Designing a minibinder against a Flavobacteriaceae LRR domain

A helical phenylalanine, lying beside an open β-strand edge, is the landmark of this site. The target is an F-box/LRR-repeat protein 15/At3g58940/PEG3-like LRR domain-containing protein from Flavobacteriaceae, possibly just one domain of it, and the binder is a 64-residue minibinder. Structures and outcomes here are all predictions, with no measured affinity behind them.

Target sequence: MKFNKKEKRFWKTKFSFGLNNIPEEIEHLTFRDEYLTNEELCFITSRIKRIERLDLDSTSLDDDGIPCLLEMDYIGELRLVNLEITDKSIASLLKLPSLKLLHLGSTKVSCDGVLKLAGLPNLKELFASPEKIEKEKLDEFLKRSPDCELTINSKPYSKIDYGF

Starting binder: HRIVVEIVFSRDRDTGDLYKFVRFEDGEWVEYRLDEDTEEWIQVGVYPPNFRYDPRRLRPVPIQ

Predicted starting complex, target first:
Amino acid sequence: MKFNKKEKRFWKTKFSFGLNNIPEEIEHLTFRDEYLTNEELCFITSRIKRIERLDLDSTSLDDDGIPCLLEMDYIGELRLVNLEITDKSIASLLKLPSLKLLHLGSTKVSCDGVLKLAGLPNLKELFASPEKIEKEKLDEFLKRSPDCELTINSKPYSKIDYGF
Amino acid sequence: HRIVVEIVFSRDRDTGDLYKFVRFEDGEWVEYRLDEDTEEWIQVGVYPPNFRYDPRRLRPVPIQ
């Protein structure tokens, strides 16, 4: 596969892989307190096709970067904490059926977005921080995804915990 | 030879230095710091297999 000039520089400076030695699969890849742009994410997802745990917390990503993830064959656990991610990204995230854990804390995803994520067939853990708590939508999520643990604003959500 | 299984990129908030911690299949970690002038990763540490990533710490920590 051909590399453009910006992509070659990214791989050489960020990862130090020889261009023929980029792994197709990695267990855990994380960027802690390090910026990663939408374009750089697309460089990664075009070459690394399977990641068990991908941590993109507090990077420079936004909704425009999320479609890059669709180039991957497998993502087990995906962290998107403290990013400019909104409900616009939900349609793309629904196209990642391998997701077992999705963390959307400190994003702009709403309870509507959370409810739509019940469409993910393998999701076992979902974390979100919607600005407005809409109990009926969160209760409906639990009904649709009874095997998924839901955490809202860093607290386990159940009908009892948020019910009157 | 060595299969990479985990990569952590982390910036030290006190110094601004960029670090890379690479865990291999045998469990050993290698710590690198980026020399931003030369754009080369300089090996600055090694950790044995009983160390793990801790998201609240810059460096891997012992499991026990």

The phenylalanine is target F15, which follows T13 and K14 in the helix and leads into a loop bearing S16 and F17. In the starting model, the binder's first strand pairs with the target strand H28–T30, and its I7 and F9 side chains rest against F15. Every substitution below is in the binder, and each design is compared with the baseline, the best design up to that point.

1. K20R with P55Y is predicted to stabilize the complex greatly. On binder strand 2, lysine hydrogen bonds to target S16 and the F15 backbone; arginine, with its broader array of donors, also reaches the K14 backbone. In a binder loop, Y55 trades proline's backbone hydrogen bond to target R32 for packing against T30 and R32. Binder S10 and D54 also lose hydrogen bonds to R32, and binder Y53 leaves target H28. Either substitution could account for the gain, and both enter the baseline.

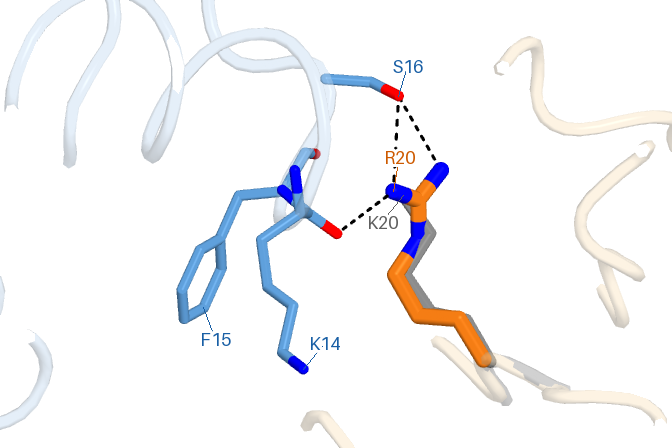
K20R beside target K14, F15 and S16, with the old side chain in gray, the new one in orange and target residues in blue. Dashes in these pictures mark polar contacts in a single prediction; the text follows the consensus of the predictions, so the two can differ.

2. L18F with R23I is predicted to be very harmful. The binder can no longer be placed reliably, so there are no new contacts to read. Both positions lie on strand 2, where L18 rests against target E34 and R23 forms a salt bridge with target E27. Isoleucine cannot supply that charge, and phenylalanine may be too bulky, but the two effects cannot be separated.

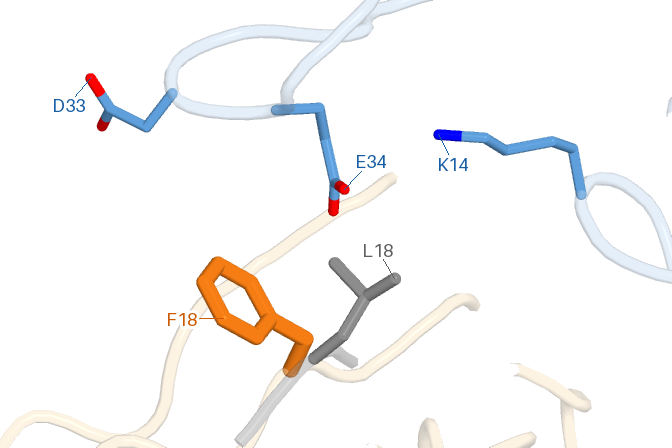
L18F with target K14, D33 and E34.

3. Combining F9Y and R20K is predicted to destabilize the complex severely, leaving its arrangement uncertain. In the baseline, binder F9 nestles among target K14, F15, L29 and F31, where an added hydroxyl might find neither room nor a partner. Lysine at 20 undoes an earlier change, but the starting binder docks with it, which casts some suspicion on the tyrosine.

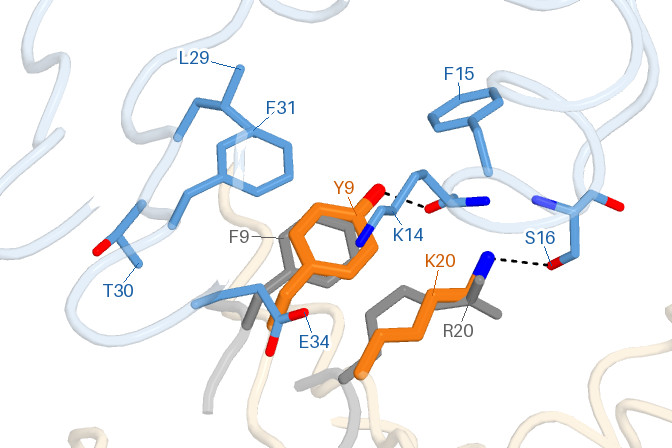
F9Y and R20K with target K14, F15, S16, L29, F31 and their neighbours.

4. The design carrying W41K and Y55N is predicted to destabilize the complex greatly. On binder strand 4, W41 hydrogen bonds to the backbone of target T13 and K14 and lies against K14, whereas lysine only grazes S16. N55 stays against target R32 but gives up T30, and binder E36 ends up near the like-charged target E34. Removing two aromatic surfaces plausibly costs much of the fit.

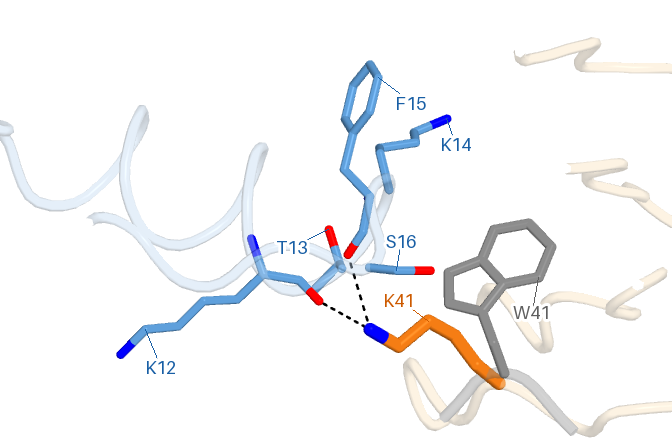
W41K with target residues K12 through S16.

5. R20K together with E39G is predicted to be very harmful. K20 keeps the hydrogen bond to target S16 but loses arginine's hold on the K14 and F15 backbone. On binder strand 4, glycine removes E39's salt bridge to target R9 and may loosen the strand itself. Both flanking holds on the target helix are reduced, so neither substitution takes the blame alone.

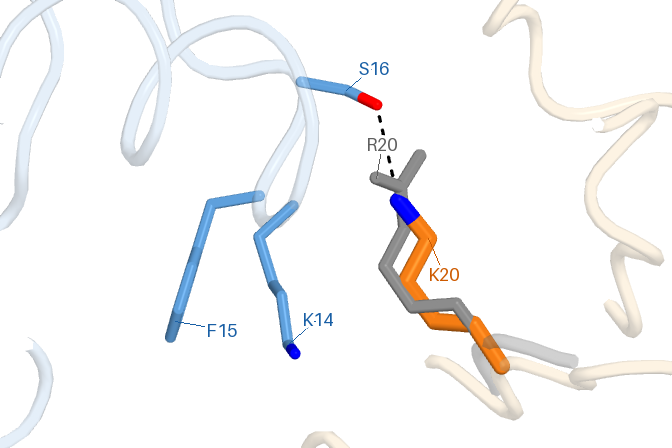
R20K with target K14, F15 and S16.

6. L18K and W41R are predicted to be harmful as a pair. K18 only brushes target E34, despite its complementary charge. R41 settles against target S16, without tryptophan's backbone hydrogen bonds or its contact with K14. Elsewhere, binder R11 loses its salt bridge to target E34, and binder R20 its bond to the F15 backbone. A flexible cation seems a poor stand-in for the indole.

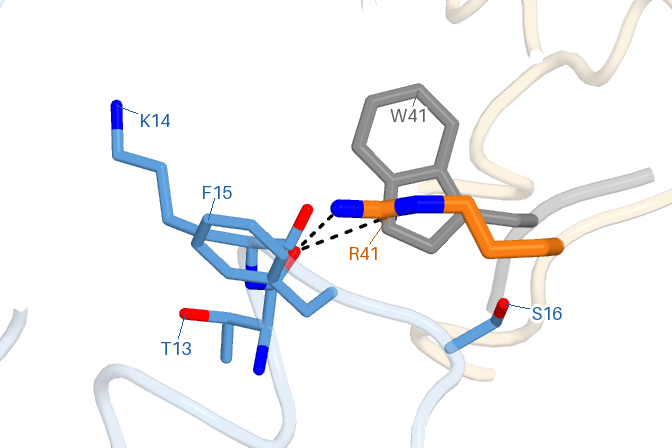
W41R with target T13, K14, F15 and S16.

7. The prediction for L18Y with E39R is also harmful. Y18 finds no lasting partner where leucine touched target E34, and binder R11 again loses its salt bridge there. R39 merely skims target T13. Reversing this charge replaces an attraction to target R9 with a potential repulsion, a reasonable explanation for part of the loss.

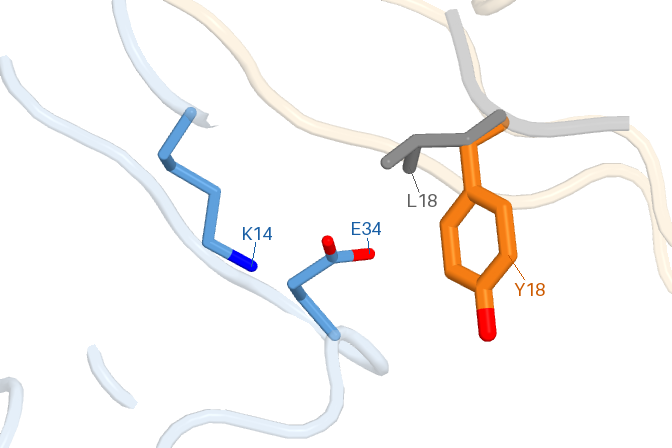
L18Y with target K14 and E34.

8. R13I with R20F is predicted to destabilize the complex severely, and no dependable binding geometry emerges. Binder R13 sits in a loop and has only a glancing contact with target D33. R20, by contrast, donates hydrogen bonds at the end of the target helix, which a phenyl ring cannot do. That makes position 20 the likelier culprit, though it is not isolated.

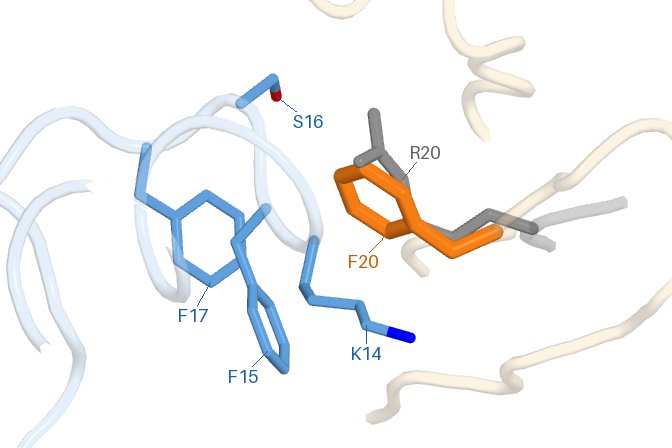
R20F with target K14, F15, S16 and F17.

9. V4I with L18Q is predicted to be helpful. In the loop before binder strand 1, valine hardly reaches target I26, while the longer isoleucine lies against target F17, a contact that binder I7 gives up. Q18 only lightly touches target K14 and E34. Binder F9 gains contact with E34 and R20 with F15, while W41 loses its packing against K14. The new hydrophobic contact is a plausible source of the gain, though glutamine may also suit its charged surroundings. Both substitutions join the baseline.

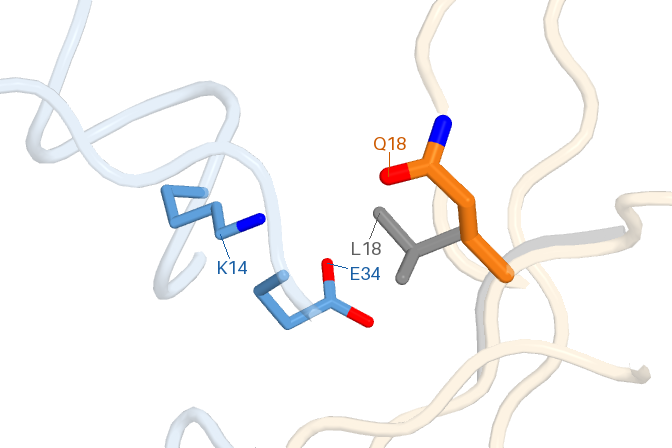
L18Q with target K14 and E34.

10. For F9W with E39A, the prediction is very harmful, with no trustworthy placement of the binder. Baseline F9 fits against target K14, F15, F31 and E34, and tryptophan may simply be too large there. Alanine also removes the salt bridge to target R9. Designs with glycine or arginine at 39 still dock, so the larger ring is the stronger suspect.

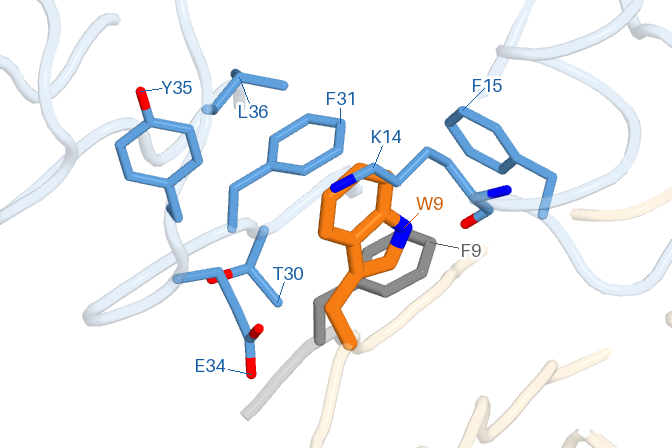
F9W with target K14, F15, F31, E34 and nearby residues.

11. R11S and R56N together are predicted to stabilize the complex. On binder strand 1, serine keeps the backbone hydrogen bond to target E34 and replaces arginine's salt bridge with a hydrogen bond. Loop position 56 has no persistent target contact before or after. A short donor may be cheaper to hold in place, or shedding positive charge may help near target R32, but the contacts do not settle it. This design becomes the baseline.

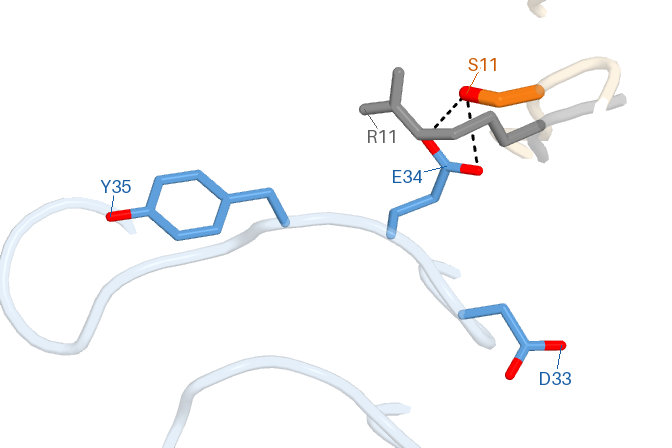
R11S with target D33, E34 and Y35.

12. Y53F with L58S is predicted to be harmful. These positions, on binder strands 5 and 6, touch the target in the starting model but have no stable contact with it in either the baseline or this design. The interface contacts therefore offer no explanation, and an effect on the binder's own fold is only a guess.

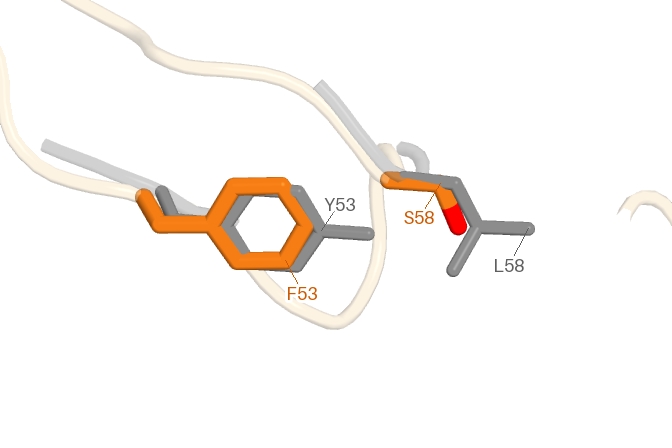
Y53F and L58S, with no target residue close enough to be drawn.

13. Pairing V5N with W41T is predicted to destabilize the complex greatly. N5 keeps the strand pairing with target E27 and H28 but loses valine's packing against E27. T41 touches target S16 in place of tryptophan's contacts with T13 and K14. Binder R20 shifts toward those two residues and drops its hydrogen bonds to F15 and S16, suggesting that W41 normally helps position it.

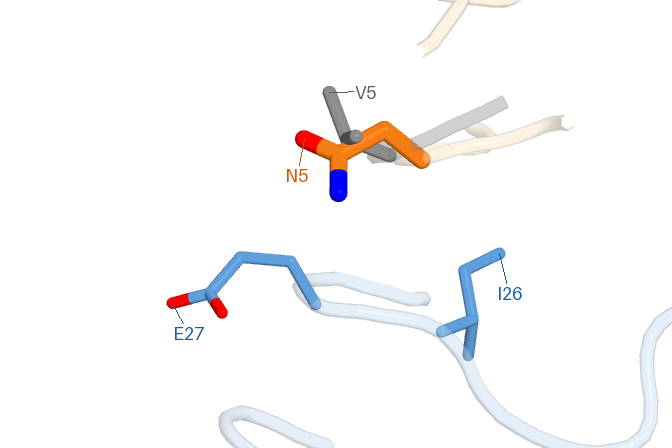
V5N with target I26 and E27.

14. Q18V with E39Q is predicted to be harmful. Valine loses glutamine's faint contact with target K14, and Q39 no longer engages target R9. Glutamine has nearly the shape of glutamate without the charge, so the result fits a real role for that salt bridge, although the change at 18 may contribute.

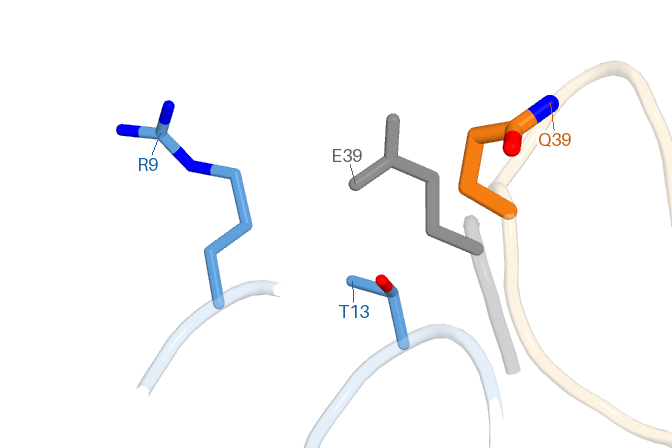
E39Q with target R9 and T13.

15. The design with I4Y and W41H is predicted to be very harmful. Y4 still lies against target F17. H41 touches target T13, F15 and S16, but hydrogen bonds to the backbone of F15 instead of T13. Binder F9 gains contact with target L29, while binder R20 loses its bonds to F15 and S16. Histidine may be competing with the arginine, so its added contacts need not mean a better fit.

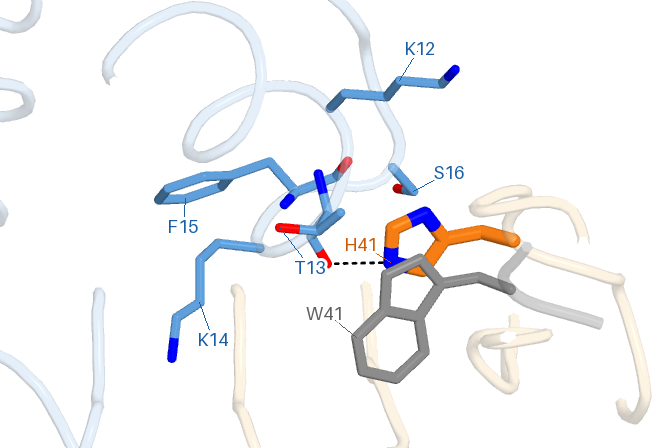
W41H with target residues K12 through S16.

16. I4R with E6K is predicted to destabilize the complex severely, and the binder's position becomes unreliable. In the baseline, I4 covers target F17, and E6, on strand 1, leans on target H28. Making both cationic takes a hydrophobic partner from F17 and may bring repulsion from nearby target R53, though neither effect can be confirmed.

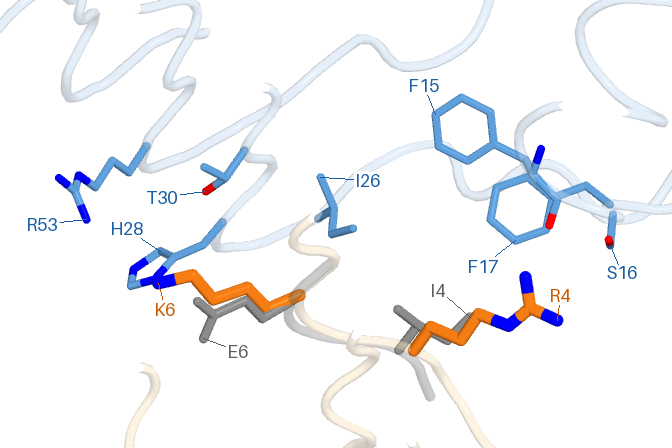
I4R and E6K laid onto the earlier design's pose, with target F17, H28, R53 and surrounding residues.

17. E6D with F9M is predicted to be very harmful. The shorter D6 gains hydrogen bonds to target H28 but sits close to the like-charged E27. M9 keeps the backbone pairing with target T30 and touches F15, F31 and E34, yet loses K14. Binder I7 gains contact with target F17, and binder Y32 with S16. Binder W41 switches its hydrogen bond from T13 to F15, while R20 loses its bonds to F15 and S16. Repulsion and a poorer fit at 9 could both contribute.

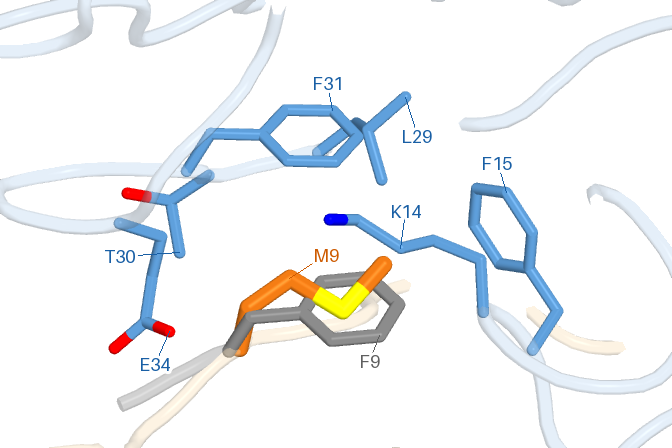
F9M with target K14, F15, L29, T30, F31 and E34.

The best design overall is design 11, which carries V4I, R11S, L18Q, K20R, P55Y and R56N. Its interface is modelled with confidence, and it is predicted to form a far more stable complex than the starting binder.

Final binder: HRIIVEIVFSSDRDTGDQYRFVRFEDGEWVEYRLDEDTEEWIQVGVYPPNFRYDYNRLRPVPIQ

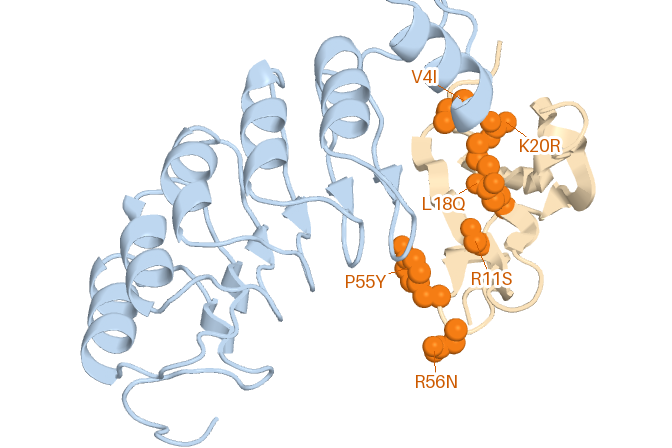
The whole final complex, with the target in pale blue, the binder in pale orange and side chains that differ from the start as orange spheres.

The predictions favor a binder strand that pairs with the target from E27 to T30, with I7 and F9 covering target F15 and its hydrophobic neighbours. Phenylalanine is preferred at 9, where designs with tyrosine, tryptophan or methionine all fare much worse. Around the target helix, they favor R20 donating hydrogen bonds to the F15 backbone and S16, W41 bonding to the T13 backbone and lying against K14, and a negative charge at 39 for target R9.

At the margins, the favored residues are a hydrophobic isoleucine at 4 against target F17, a small hydrogen-bond donor at 11 for target E34, a neutral polar glutamine at 18, and tyrosine at 55 across target T30 and R32. Because substitutions always come in pairs, each preference is an inference. The models argue against replacing F9 or W41, removing the donors at 20 or the charge at 39, making 4 and 6 cationic together, and drawing an acid close to target E27.